Design review of a minibinder against a Deinococcus tetratricopeptide repeat protein

The starting design is a 73-residue minibinder that lays a four-stranded sheet across helices of its target, a Deinococcus tetratricopeptide repeat protein. All structures and binding outcomes here come from computation, not measurement.

Target sequence: MKPSLSAAADALHTAEQAWAAGKPQRARPQLEQALDLLTRLRPSQDRDALLARTHLGLHQLSEQAGQQGRSERHLRWGVSYARTAGDGAVRTYAQEMWNRWQSHSRQ

Starting design: QKLTEEELKEVLKKVKAKVKKYGYTPIEGEFELNDNWLVMYRPVDEEDGNIYFDVHFLNKKTKEFSGIYVRLN

Predicted structure:
């Protein structure tokens, strides 16, 4: 598939709908596709917003699946990309997830 | 716990070497600097042939996350 912000956003939207419908197995391939498409694009705030959302989705899926290493890595990259996303809602969401994870890790 | 000046110099040297290996193309990566620090780097912006990077530091023991914004080419 030719990489574009639109193609990645479509894959991400599909994944988010599958997740909301309780179908994580359907969500994961779409999140992985979005990630692959986005990493092939030039840097931009819109790209970083989609990357942050994609990584945070993969974090949630990996955490649900008990994949602690993958879950932590996706959270780190989600927080990283959220810093340059140009989207306050994405930054706030990423920070909330980080704070929750950080609090759990210190207990 | 903060990065020492020596640790920061080592981080920037290593990130620049990794980015230079790929001709200063916009690449991302991560590596462990030592027992205390995980380093993540990624391109953020490209302007007039300059490539700007975020370099992030995770303290593996405290879980504190920080970073700097730099031009590496």
């Amino acid at each position: 598939m030719k990489p574009s912000l639109s193609a990645a956003a479509d894959a991400l939207h599909t994944a988010e709908q599958a997740w909301a419908a309780g179908k994580p197995q359907r969500a994961r391939p779409q999140l992985e596709q979005a990630l692959d498409l986005l990493t092939r694009l030039r840097p931009s705030q819109d790209r970083d917003a989609l990357l942050a959302r994609t990584h945070l989705g993969l974090h949630q899926l990996s955490e649900q699946a008990g994949q602690q290493g993958r879950s932590e890595r996706h959270l780190r990259w989600g927080v990283s990309y959220a810093r340059t996303a140009g989207d306050g809602a994405v930054r706030t969401y990423a920070q909330e997830m980080w704070n929750r994870w950080q609090s759990h890790s210190r207990q | 716990q903060k990065l020492t000046e020596e640790e920061l110099k080592e981080v920037l040297k290593k990130v620049k070497a990794k980015v230079k290996k790929y001709g200063y193309t916009p690449i991302e990566g991560e590596f462990e600097l030592n027992d205390n620090w995980l380093v993540m780097y990624r391109p953020v912006d490209e302007e007039d042939g300059n490539i700007y990077f975020d370099v992030h530091f995770l303290n593996k023991k405290t879980k504190e996350f920080s970073g700097i914004y730099v031009r590496l080419n």

The binder's first two strands cover target Arg76, Trp77 and Tyr81, while its third and fourth reach target Val79, Ser80 and Trp98. Each mutant is built on, and compared with, the best design so far, called the current lead. Mutated residues are always the binder's.

The first mutant changes Glu28 to Arg and Phe65 to Val. Glu28, in a loop, touches target Trp77 and hydrogen-bonds to Tyr81; Phe65, on strand four, lies against target Val79, Ser80 and Trp98. If tested, it is expected to fall far behind the starting design. Arg28 keeps its partners and adds a hydrogen bond to target His55, but Val65 reaches only Trp98. Lost hydrophobic coverage may be responsible, as may the added positive charge.

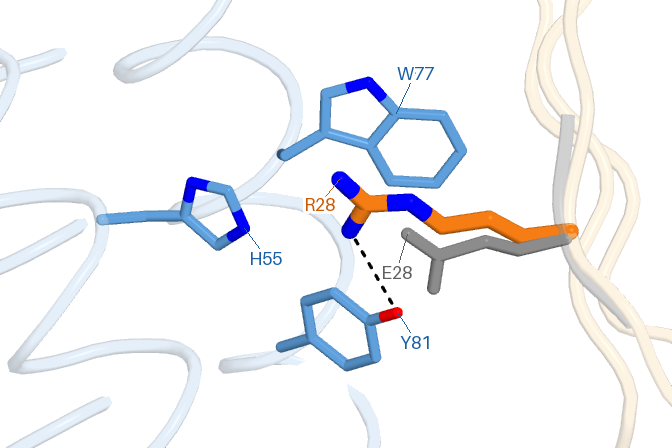
Glu28 to Arg near target His55, Trp77 and Tyr81, with the old side chain gray, the new one orange and target residues blue. Here and below, any dashes link polar atoms that lie close in one sampled model; a bond that most other predictions lack is treated as absent in the text.

On strand three, Asp54 becomes His and His56 becomes Asn. Asp54 grazes target Thr84, while His56 rests on and hydrogen-bonds to target Ser80 and Arg83. This variant gains greatly in predicted affinity and becomes the current lead. Asn56 retains only the Ser80 hydrogen bond, and His54 brushes target Ser80, Arg83 and Thr84. These sparse contacts do not explain the gain.

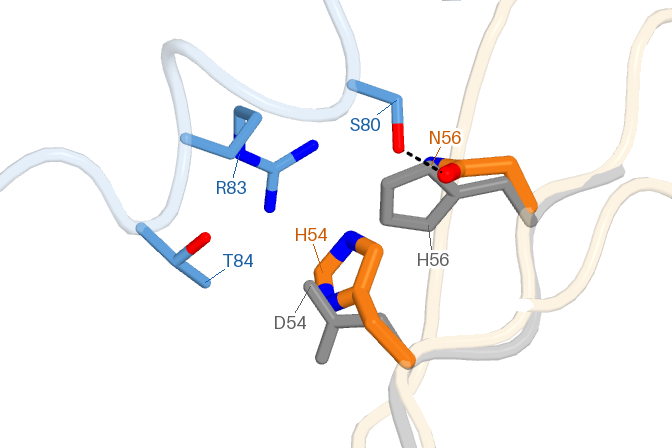
His56 to Asn and Asp54 to His beside target Ser80, Arg83 and Thr84.

Next come Glu30 to Val and Phe65 to Thr. Glu30, on strand one, forms a salt bridge with target Arg76 and a hydrogen bond with Trp77; Phe65 now covers target Val79 and Trp98. Computed binding deteriorates sharply, and no reliable bound arrangement emerges. Removing a charge pair and an aromatic ring together probably leaves too little anchorage.

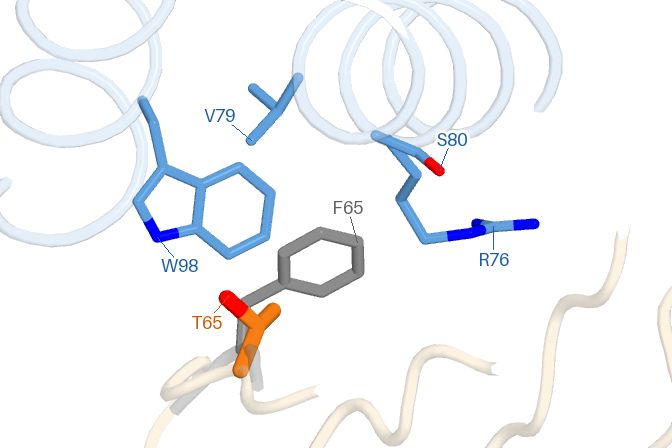
Phe65 to Thr, overlaid on the current lead's pose, with target Arg76, Val79, Ser80 and Trp98.

Another mutant takes Glu28 to Phe and Arg42 to Ser. Glu28 meets target Trp77 and Tyr81. Binder Arg42, on strand two, pairs with target Asp48, lies along Trp77, Tyr81 and Thr84, and hydrogen-bonds to Ser80 and Thr84. Modelled with the target, this appears a much weaker binder. Its placement is uncertain, but serine is probably too short to replace arginine, and phenylalanine cannot supply glutamate's hydrogen bond.

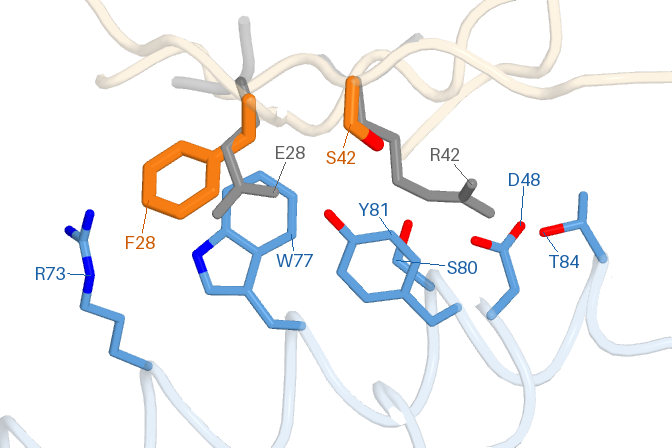
Arg42 to Ser and Glu28 to Phe, with target Asp48, Trp77, Ser80 and Tyr81.

Glu30 to Trp and Phe65 to Leu again alter the partners of target Arg76 and Trp98, respectively. In silico, this looks like a major downgrade. Leu65 still reaches target Val79 and Trp98 and adds Arg83, whereas Trp30 finds no lasting contact. The missing salt bridge is the likelier cause.

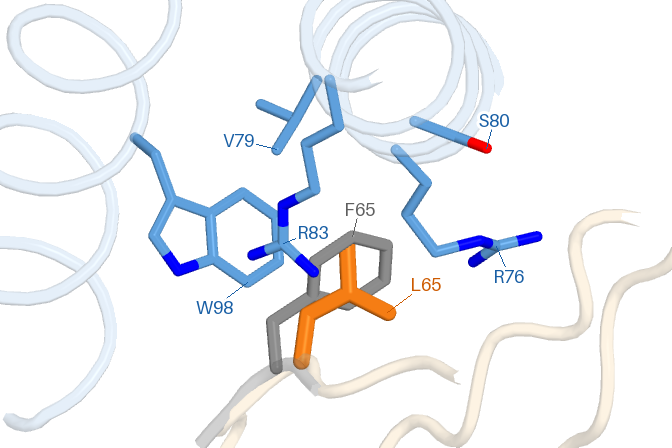
Phe65 to Leu among target Val79, Arg83 and Trp98.

His54, at the edge of target Ser80, Arg83 and Thr84, returns to Asp, while Phe65, over target Val79 and Trp98, grows to Trp. The binder is now predicted to bind less readily. Trp65 adds contact with target Arg76, and Asp54 only skims Ser80. Either histidine matters or the larger ring fits less well; the contacts cannot decide.

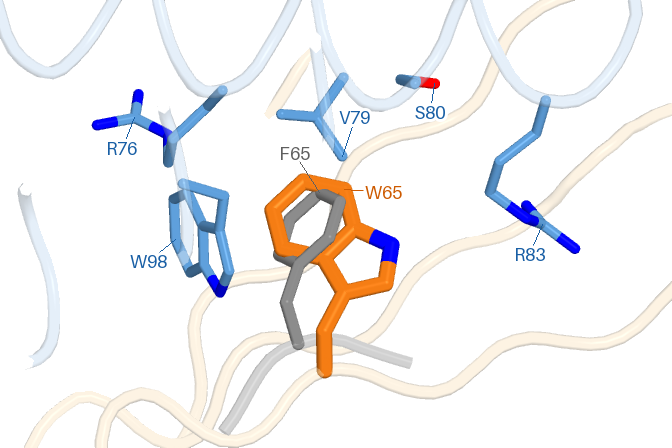
Phe65 to Trp near target Arg76, Val79 and Trp98.

Glu28 to Asp and Glu30 to Asp shorten the acids facing target Tyr81, Trp77 and Arg76. If tested, this mutant should trail the current lead, according to the model. Asp28 keeps its contacts, and Asp30 keeps the salt bridge but loses the hydrogen bond to Trp77. Glutamate's extra carbon may let it serve both partners.

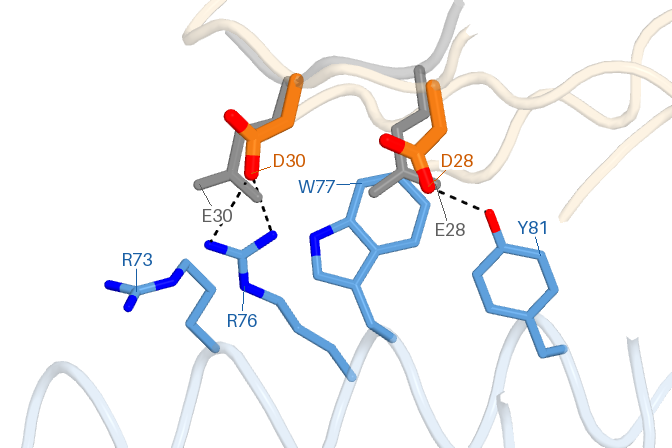
Glu30 to Asp and Glu28 to Asp facing target Arg76, Trp77 and Tyr81.

Glu30 to Val is now combined with Leu58 to Met. Glu30 holds target Arg76 and Trp77, and Leu58, on strand three, touches target Trp98. The variant loses much of its predicted affinity. Met58 keeps Trp98 and adds Arg76, but Val30 has no stable partner, again implicating the missing acid.

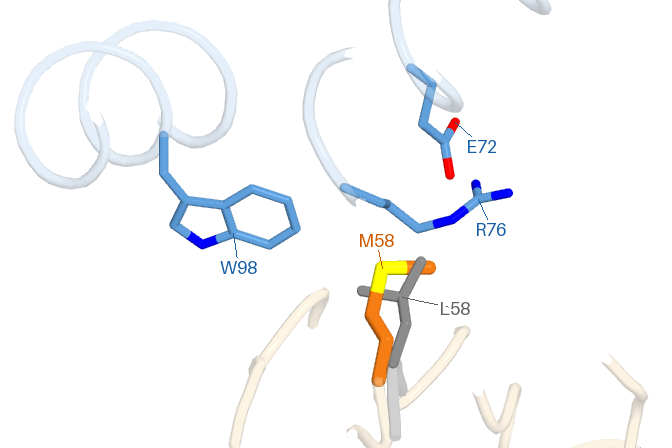
Leu58 to Met with target Glu72, Arg76 and Trp98.

The next mutations are Glu30 to Gly, at target Arg76 and Trp77, and Asn56 back to His, where the amide hydrogen-bonds to target Ser80. Computed binding falls steeply. His56 keeps that bond, but Gly30 makes no lasting contact, and binder Leu38 and Leu58 slip off target Arg76 and Trp98. Glycine may loosen the strand besides removing the charge, and the histidine may also contribute.

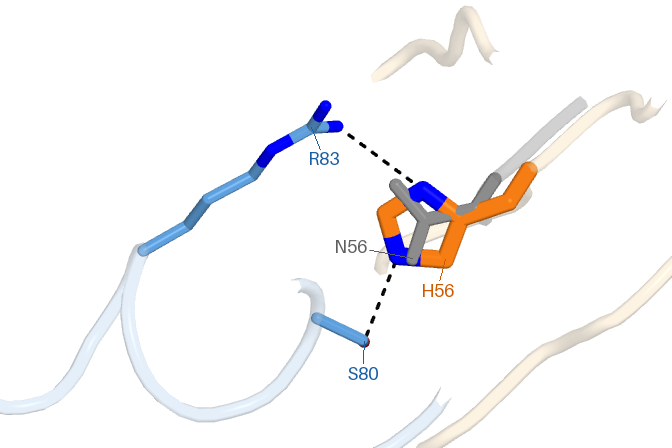
Asn56 to His beside target Ser80 and Arg83.

Pro26 to Ala and Asp45 to Glu involve a loop residue resting on target Pro43 and a strand-two residue grazing it. In the modelled complex, binding seems about the same, and the current lead stays. Ala26 loses its contact while Glu45 picks up target Ser44. This edge may be tolerant, or the effects may cancel.

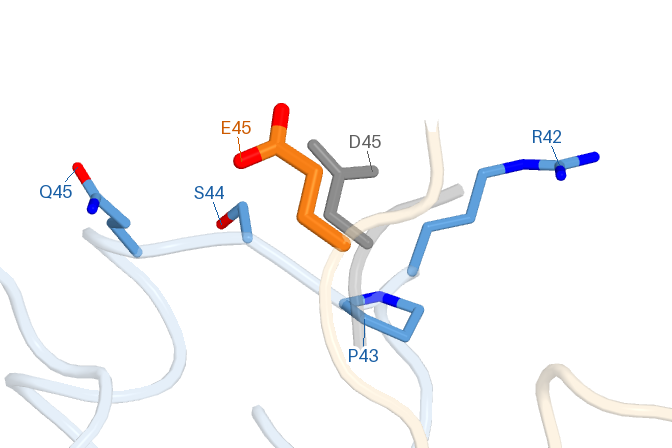
Asp45 to Glu by target Arg42, Pro43 and Ser44.

On strand one, Gly29 becomes Pro and Glu30 becomes Tyr. Gly29 brushes target Trp77, beside the salt bridge from Glu30 to target Arg76. Checked in silico, the mutant looks far poorer, with no trustworthy placement. Tyrosine lacks the charge, and proline, having no backbone NH, may disrupt the strand.

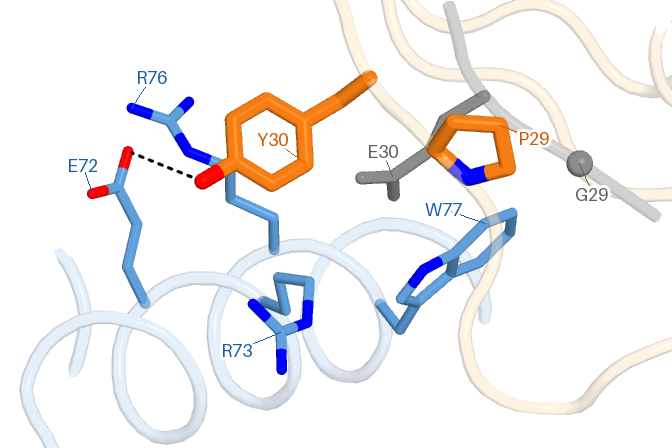
Glu30 to Tyr and Gly29 to Pro near target Arg76 and Trp77.

Val44, lightly touching target Pro43, becomes Ala, and Phe65, against target Val79 and Trp98, becomes Tyr. The binder is predicted to bind about as before, and neither mutation is kept. Ala44 stays peripheral. Tyr65 preserves the ring's contacts, adds target Arg76, Ser80 and Arg83, and hydrogen-bonds to the Arg76 backbone. The new bond may only repay the cost of taking a hydroxyl out of water.

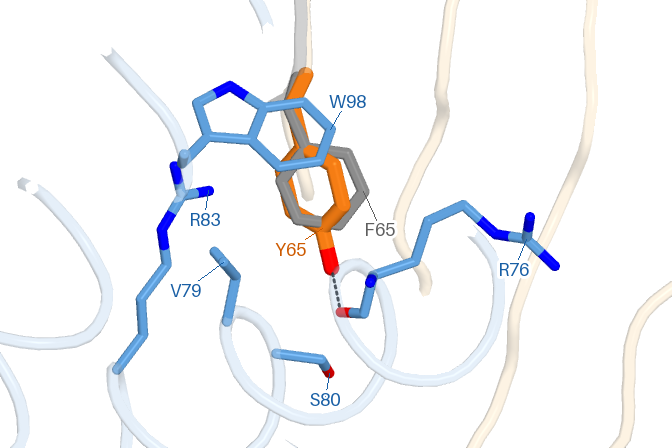
Phe65 to Tyr among target Arg76, Val79, Ser80, Arg83 and Trp98.

Glu28 to Gln neutralizes the partner of target Trp77 and Tyr81, and Phe65 to Lys replaces the ring on target Val79 and Trp98. The prediction is that this mutant would finish far behind the current lead. Both new residues keep those contacts, so charge is a plausible explanation: the binder loses an acid and gains a base near target Arg76 and Arg83.

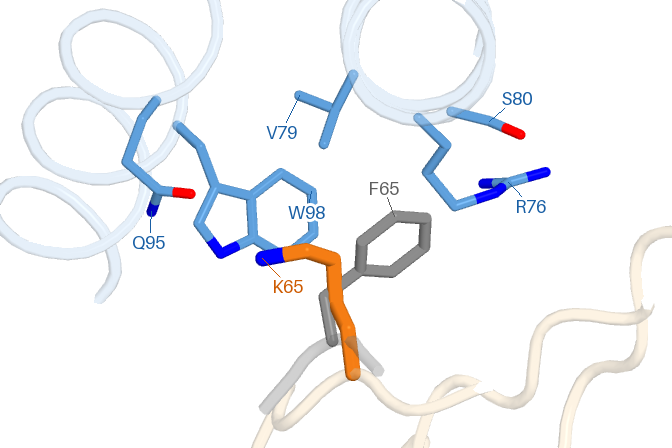
Phe65 to Lys near target Arg76, Val79 and Trp98.

Thr62 and Lys63 both become Gln. Thr62, in a loop, makes a backbone hydrogen bond to target Arg106; Lys63, on strand four, makes one to target Gln102 and lies on Trp101 and Ser105. The variant loses predicted affinity. Both bonds survive, but Gln63 no longer reaches Ser105, suggesting that lysine's longer chain fits this helix better.

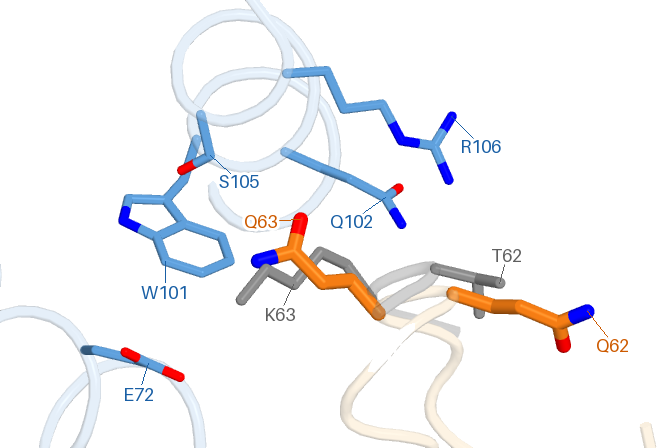
Lys63 to Gln and Thr62 to Gln along target Trp101, Gln102, Ser105 and Arg106.

On strand two, Arg42 becomes Lys and Asp45 becomes Glu. Binder Arg42 links target Asp48 with Trp77, Ser80, Tyr81 and Thr84, while Asp45 skims target Pro43. Computed binding improves, making this the current lead. Lys42 gives up the Asp48 salt bridge but keeps the other contacts. Glu45 remains marginal, and binder Glu46 now touches target Pro43. The slimmer lysine may let the strand settle better, though its effect is not isolated.

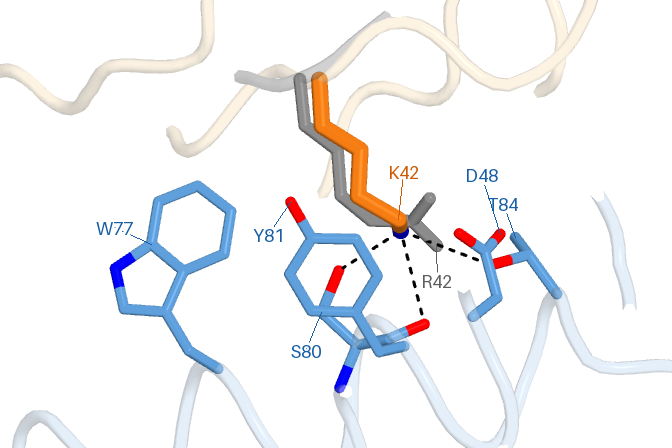
Arg42 to Lys with target Asp48, Trp77, Ser80, Tyr81 and Thr84.

Glu46 to Lys and Tyr69 to Phe follow. Glu46, on strand two, pairs with target Arg42 and touches target Pro43; Tyr69, on strand four, rests on target Thr84. Modelled in complex, the variant seems no different as a binder and is not kept. Lys46 loses its contacts, while Phe69 stays on Thr84. That salt bridge and the tyrosine hydroxyl both appear dispensable.

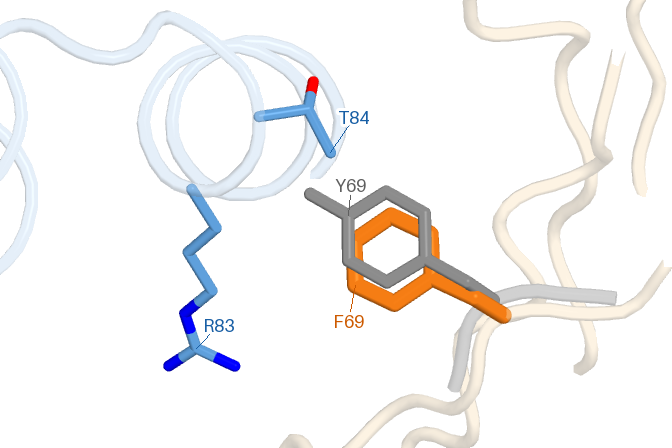
Tyr69 to Phe beside target Arg83 and Thr84.

The best design overall carries Arg42 to Lys, Asp45 to Glu, Asp54 to His and His56 to Asn. It is predicted to bind far better than the starting design, with a confidently modelled interface.

Final design: QKLTEEELKEVLKKVKAKVKKYGYTPIEGEFELNDNWLVMYKPVEEEDGNIYFHVNFLNKKTKEFSGIYVRLN

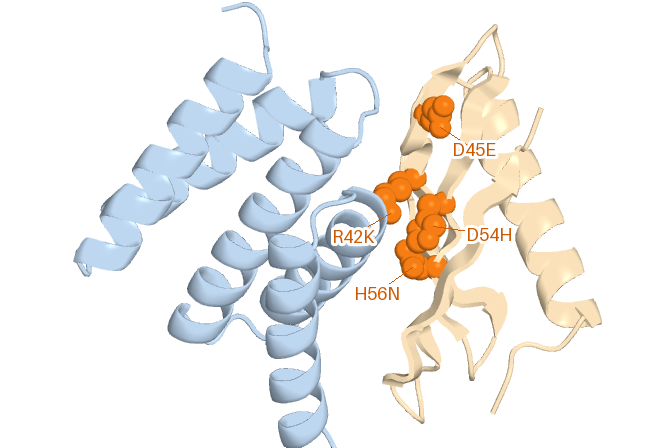
The final complex, with the target pale blue, the binder pale orange and side chains that differ from the start as orange spheres.

Because every mutation came with a partner, the preferences at single positions remain inferences. The predictions favor glutamate at binder position 30, bridging target Arg76 and Trp77, and at 28, beside target Tyr81. They favor a long, basic side chain at 42, reaching target Ser80 and Thr84, with lysine in the best design. Position 65 suits phenylalanine or tyrosine over target Val79 and Trp98. His54 and Asn56 are best kept together near target Ser80, as are Thr62 and Lys63 near target Trp101. Binder positions 26, 44, 45, 46 and 69 look more forgiving. The models argue against removing or shortening the acid at 30, placing serine at 42, or putting a small or charged residue at 65, and extra contacts alone do not reliably bring better predicted binding.